# Shaping a nanobody interface with the ATP synthase epsilon chain

The target is the ATP synthase epsilon chain: MADTLKLEIVTPESKIYSEDVEMVTLPGSEGEAGIYPNHVPLMTQVQAGEIVVSRDGNEEIVAIGEGFAEVTGEHVAILTDNAANSGDIDEAAAEQAKAKAEQRLQEGGDISEDEARALNQAVLYSQAQIKAKRRKRG

The starting nanobody, numbered sequentially rather than by an antibody scheme: QLQLVESGGGLVQAGGSLRLSCTASGSTNGMGWFRQGPGKEREFVAVIMGNGSVKYYVDSVKGRFTISRDNAKNTLYLQMNSLKSEDTAVYYCAAIEPQGSYFAYWGKGTRVTVSS

A model of the two together, with the target as the first chain:
Amino acid sequence: MADTLKLEIVTPESKIYSEDVEMVTLPGSEGEAGIYPNHVPLMTQVQAGEIVVSRDGNEEIVAIGEGFAEVTGEHVAILTDNAANSGDIDEAAAEQAKAKAEQRLQEGGDISEDEARALNQAVLYSQAQIKAKRRKRG
Amino acid sequence: QLQLVESGGGLVQAGGSLRLSCTASGSTNGMGWFRQGPGKEREFVAVIMGNGSVKYYVDSVKGRFTISRDNAKNTLYLQMNSLKSEDTAVYYCAAIEPQGSYFAYWGKGTRVTVSS
Repeated sequence: MADTLKLEIVTPESKIYSEDVEMVTLPGSEGEAGIYPNHVPLMTQVQAGEIVVSRDGNEEIVAIGEGFAEVTGEHVAILTDNAANSGDIDEAAAEQAKAKAEQRLQEGGDISEDEARALNQAVLYSQAQIKAKRRKRG
Repeated sequence: QLQLVESGGGLVQAGGSLRLSCTASGSTNGMGWFRQGPGKEREFVAVIMGNGSVKYYVDSVKGRFTISRDNAKNTLYLQMNSLKSEDTAVYYCAAIEPQGSYFAYWGKGTRVTVSS
């Protein structure tokens, strides 16, 4: 039996994470979903948010934008438009990006549905970046 | 209740092309094509996000199949080129509701048979 699964997090530009991990938690629209080795096959959409990774008894956090997760028994591929490891996050920049997106949403007015959706995803991604940089799990 | 209706399946010679369509009865989030070949389990073929910005394909169809959608018509497409006998399957359209994460809605499928 496999004790780990291969987690890959990929953007159109690059592969930003590729490791054998013990468990990964995905940000779904109805809450977090935990994926362990030998999980049944699954293709699902993920929201912008935190990927929480358990590896070698530690937690790692990767901020992702919206995308898809392809789950197989020993492999999880996260296919997303944006991703950042916590060590690479500039917290101040993420806070500025969040505030800017929130301000645009509050102004309202002539924002299209597509723009509003993109701004909401930007807020969620920025929140995930901030949480990934600051937060201890628990 | 969201309904999905596929069309465009048929018999085609290897190397040929087919275009599948799927019309949804209402708005969706992500959509996708899945297939089930003879004696095989259902597998993902291609998925596309609601706004069309992100598309993903199973490795065996990359470069040959193209997924697209026309949200004004609530229609999903799969352009299948350079078809091989191993592409023979029932192809299913699937959709995620606007605020969901899982492919909860499925069509009845359209059969594609690729002859050698």

All structures and effects on binding here are computed predictions, plausible guesses rather than measurements.

## Around the target's F68

Binder M49 rests against target E66, G67 and F68. What does M to N at position 49 do?

The mutant comes out ahead in the prediction and becomes the template, the design that receives further edits. N49 still touches F68 and now hydrogen-bonds to E66. An amide probably suits this acidic neighbor better than methionine does.

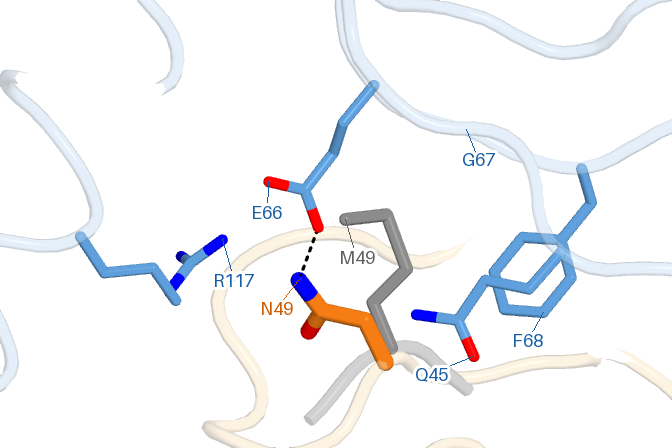
M to N at position 49, with the old side chain gray, the new one orange, and target Q45, E66, G67, F68 and R117 blue. Throughout, dashed lines are the polar contacts of just the one model drawn; the description keeps to bonds found in a majority of the models.

Binder F103 lies against target M43 and F68. How does F to Y at position 103 fare?

It is predicted to be severely damaging, so F103 stays. The mutant cannot be placed reliably on the target, leaving the cause uncertain. A hydroxyl may be costly to bury in this hydrophobic patch.

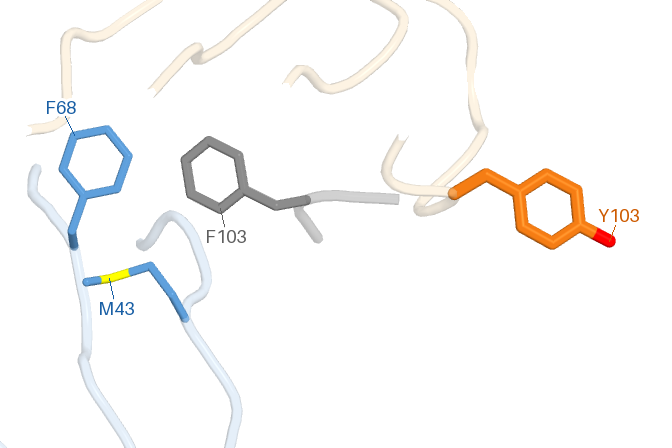
F to Y at position 103, overlaid on the template's pose, with target M43 and F68.

Binder V54 only grazes target E66, G67 and F68. What follows from V to W at position 54?

The mutant is expected to be a weaker binder and is set aside. W54 reaches target F68, L79, T80 and D81, but binder N49 loses contact with F68, and binder Y102 with target L42. The large ring may disturb packing elsewhere.

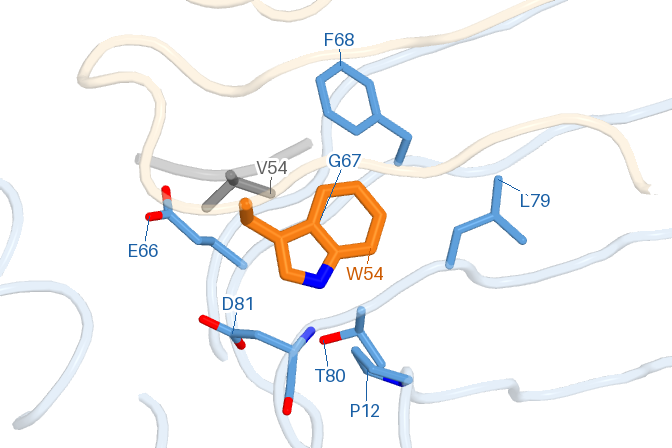
V to W at position 54, near target F68, L79, T80 and D81.

Binder Y56 touches target F68, L79 and T80 and hydrogen-bonds to T80 and D81. What about Y to H at position 56?

This edit is expected to help and joins the template. H56 keeps hydrogen bonds to D81 and the T80 backbone, loses the one to the D81 backbone, and trades F68 for target P12. The smaller polar ring may fit more comfortably, though the contacts give no clear explanation.

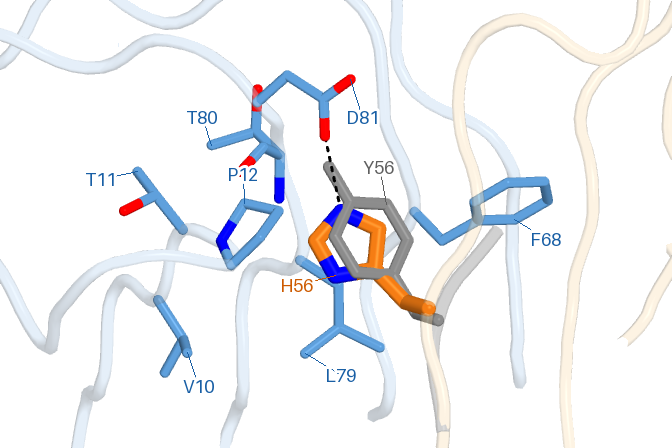
Y to H at position 56, near target P12, F68, L79, T80 and D81.

## Near target M43, Q45 and R117

Binder N29 hydrogen-bonds to target Q45. What happens with N to Y at position 29?

The mutant falls far behind in the prediction and is dropped. Y29 leans on target R117 and gives up the Q45 bond, while binder N49 loses its bond to target E66. New contacts elsewhere apparently cannot compensate.

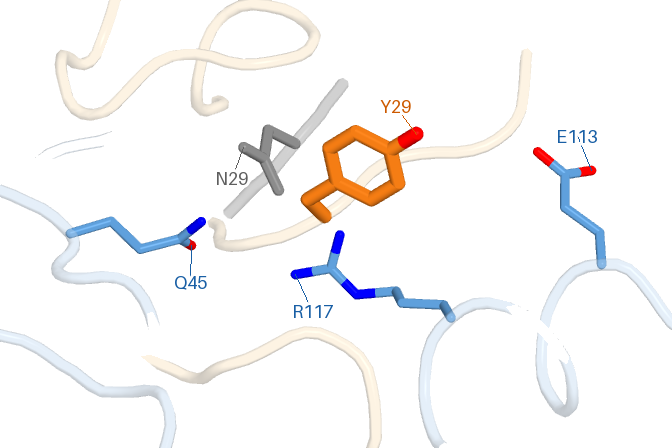
N to Y at position 29, with target Q45, E113 and R117.

Starting again from binder N29 and its bond to target Q45, how does N to H at position 29 compare?

It is predicted to bind worse than the template, which keeps N29. H29 touches and hydrogen-bonds to target R117, but the same bonds to Q45 and E66 disappear. Both rings seem to favor R117 at the expense of more useful interactions.

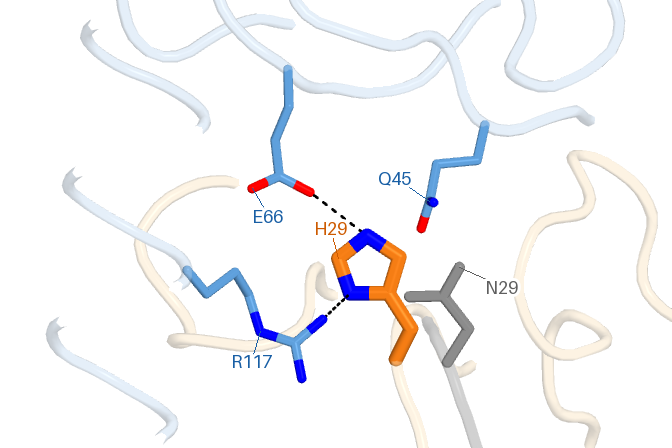
N to H at position 29, with target Q45, E66 and R117.

Binder F103 still contacts target M43 and F68. What is the effect of F to W at position 103?

It is expected to hurt badly and is not kept. W103 touches F68 and hydrogen-bonds to the M43 backbone, but the nanobody shifts, separating binder F34 from M43 and binder F44 from target L79. Taken with tyrosine, this suggests little room for anything larger than phenylalanine.

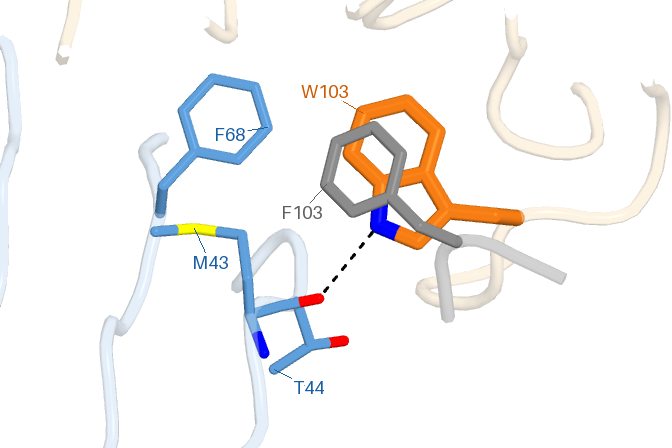
F to W at position 103, beside target M43, T44 and F68.

Binder G50 makes only faint contact with target Q45. What does G to R at position 50 bring?

The edit is predicted to be advantageous and enters the template. R50 forms a salt bridge with D114 and lies along R117, both in a target helix. Reaching that acid probably explains the gain, although several other contacts also rearrange.

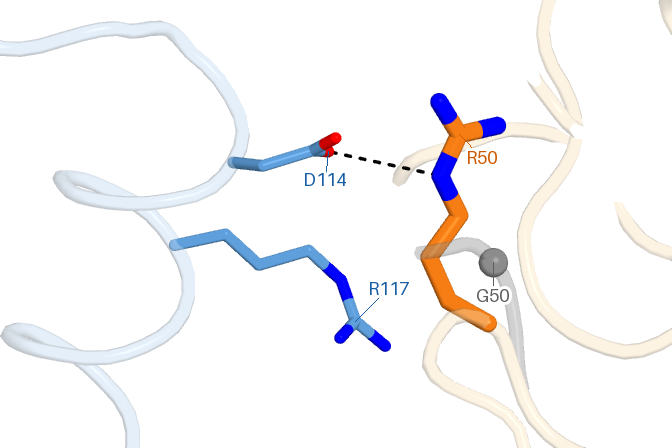
G to R at position 50, with target D114 and R117.

## The target's Q45 strand and D114 helix

Binder S101 hydrogen-bonds to target S29, T44 and Q45. How does S to N at position 101 turn out?

It is predicted to be tolerated, with no real change, and the template keeps serine. N101 retains the bond to the S29 side chain and its own backbone bonds to T44 and Q45. New packing against Q45 may offset the lost side-chain bonds to the target's backbone.

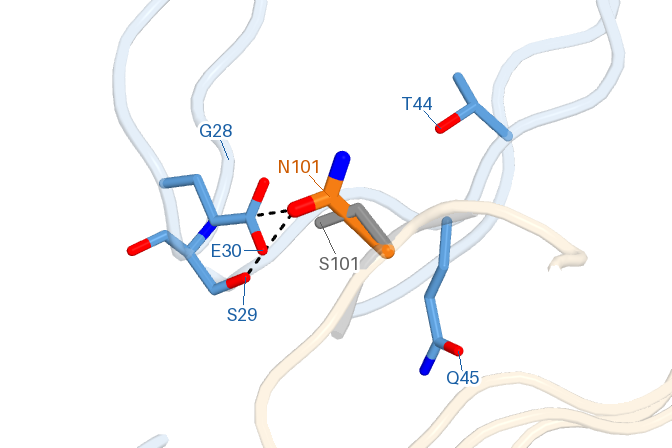
S to N at position 101, near target S29, T44 and Q45.

The backbone of binder G30 hydrogen-bonds to target Q45. What comes of G to S at position 30?

A weaker binder is expected, so glycine stays. S30 bonds to Q45 through its side chain and touches target F68, but binder N29 loses its own Q45 bond. Even a small side chain seems to upset this arrangement.

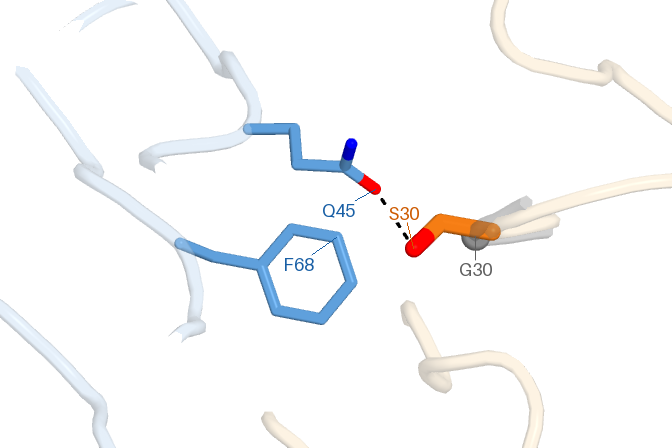
G to S at position 30, with target Q45 and F68.

Binder R50 pairs with target D114 and rests on R117. What does R to Q at position 50 change?

The mutant comes out behind in the prediction, and arginine remains. Q50 reaches both residues, but a hydrogen bond replaces the salt bridge. This suggests that charge matters beyond reach alone.

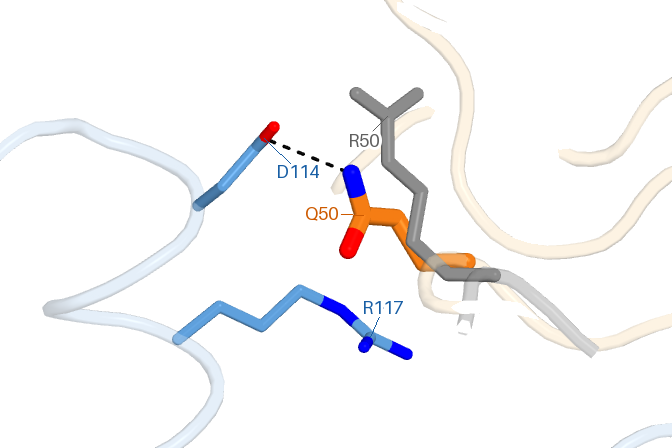
R to Q at position 50, with target D114 and R117.

Binder I96 sits against target Q45. How does I to W at position 96 fare?

It is predicted to be damaging and is left out. W96 spreads over target T44, Q45 and F68 and hydrogen-bonds to T44. However, binder F44 loses target E70, and binder S101 loses its bond to the target's S29 backbone. Accommodating the bulk may cost more than the added contacts return.

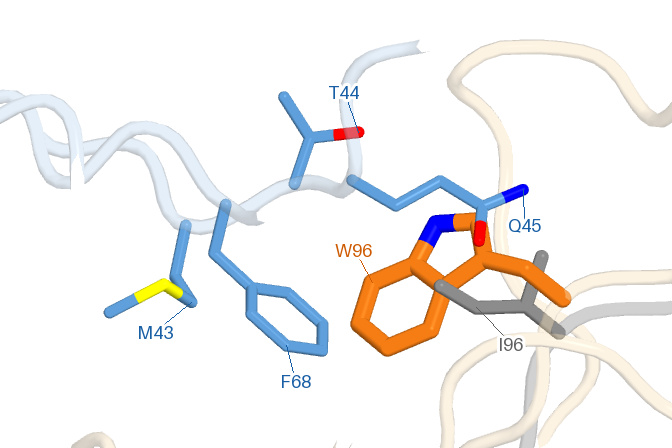
I to W at position 96, near target M43, T44, Q45 and F68.

## In and around the target's acidic loops

Binder N49 hydrogen-bonds to target E66 and touches both E66 and F68. What happens with N to G at position 49?

The mutant is predicted to bind far worse, so N49 is retained. Glycine loses the E66 bond and scarcely reaches F68. Methionine offers packing, asparagine adds a hydrogen bond, and glycine supplies almost nothing, so the combination probably matters.

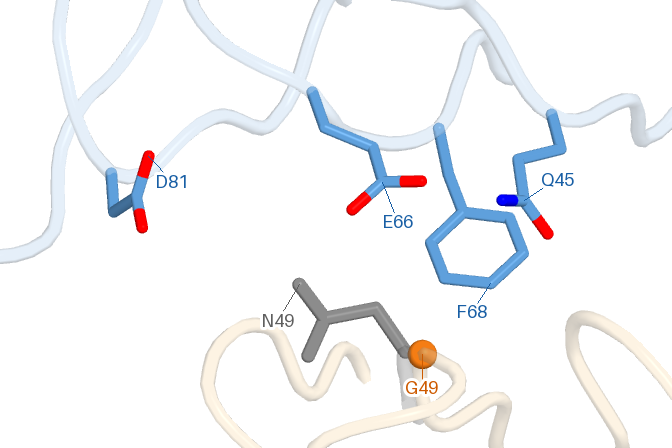
N to G at position 49, with target Q45, E66, F68 and D81.

Binder G100 just brushes target S29 and E30. What about G to Q at position 100?

The prediction comes out about level, and the template is unchanged. Q100 settles against E30, while binder Q99 loses its backbone bond to S29. The two effects may cancel.

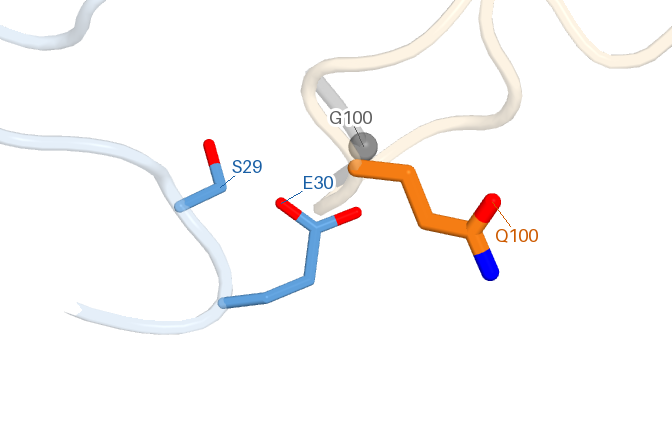
G to Q at position 100, beside target S29 and E30.

Binder R50 still has its salt bridge to target D114 and its contact with R117. How does R to W at position 50 compare?

The edit is expected to hurt and is not adopted. W50 covers target D114, R117 and A118 and hydrogen-bonds to target E66. As with glutamine, neutral contacts apparently cannot replace the charge pair.

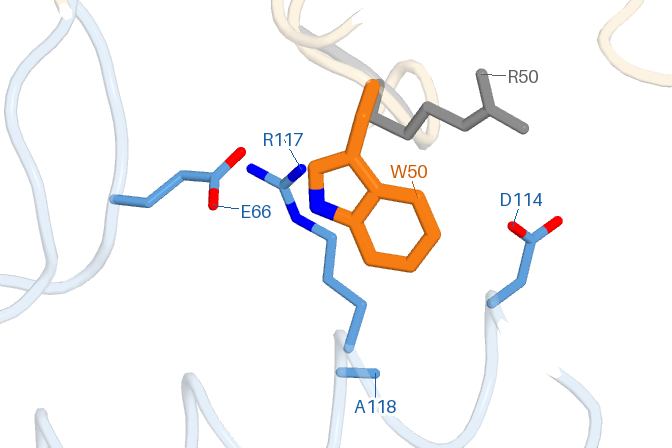
R to W at position 50, with target E66, D114, R117 and A118.

Binder G30 meets target Q45 through a backbone hydrogen bond. What does G to E at position 30 do?

The mutant is expected to be a much weaker binder, and G30 stays. No dependable bound structure emerges, so there are no contacts to interpret. Given the serine result, crowding is plausible, perhaps worsened by the added charge.

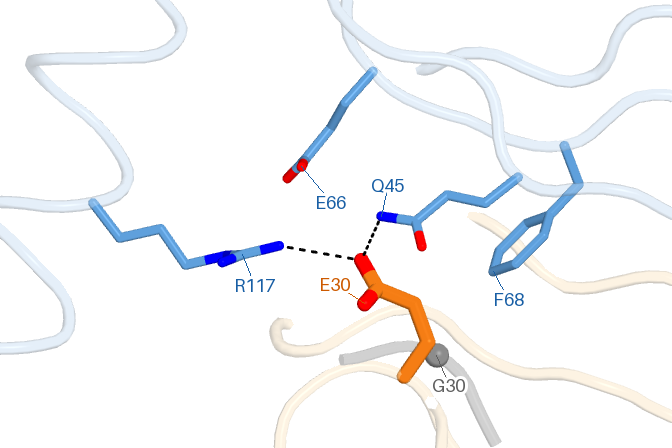
G to E at position 30, with target Q45, E66, F68 and R117.

## The interface as a whole

The best design overall is: QLQLVESGGGLVQAGGSLRLSCTASGSTNGMGWFRQGPGKEREFVAVINRNGSVKHYVDSVKGRFTISRDNAKNTLYLQMNSLKSEDTAVYYCAAIEPQGSYFAYWGKGTRVTVSS

It carries M to N at position 49, G to R at position 50 and Y to H at position 56. It comes out far ahead of the start in the prediction, with a confidently modelled interface.

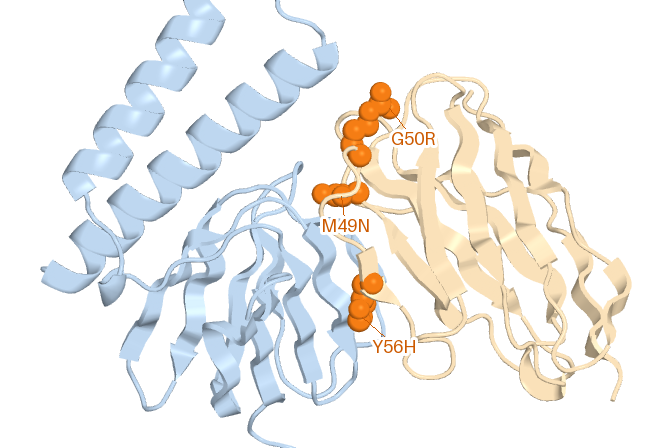
The final complex, with the target pale blue, the binder pale orange and side chains that differ from the start as orange spheres.

The predictions favor a binder that covers the target's hydrophobic strand residues M43, F68 and L79 with moderately sized nonpolar side chains, here F44, V47, V54 and F103.

Around that patch, they favor matched polar partners: a short amide at binder position 49 for target E66, a long positive side chain at 50 for target D114, and histidine at 56, which in the final model bonds to target E70 and touches L79. Target Q45 is held by binder N29, the G30 backbone, I96 and S101, with asparagine also tolerated at 101.

The predictions argue against rings at binder position 29, side chains at 30, glycine at 49, a neutral residue at 50, tryptophan at 54 or 96, and a larger aromatic at 103. On this surface, extra contact from a bulky ring seems seldom to repay the interactions it displaces.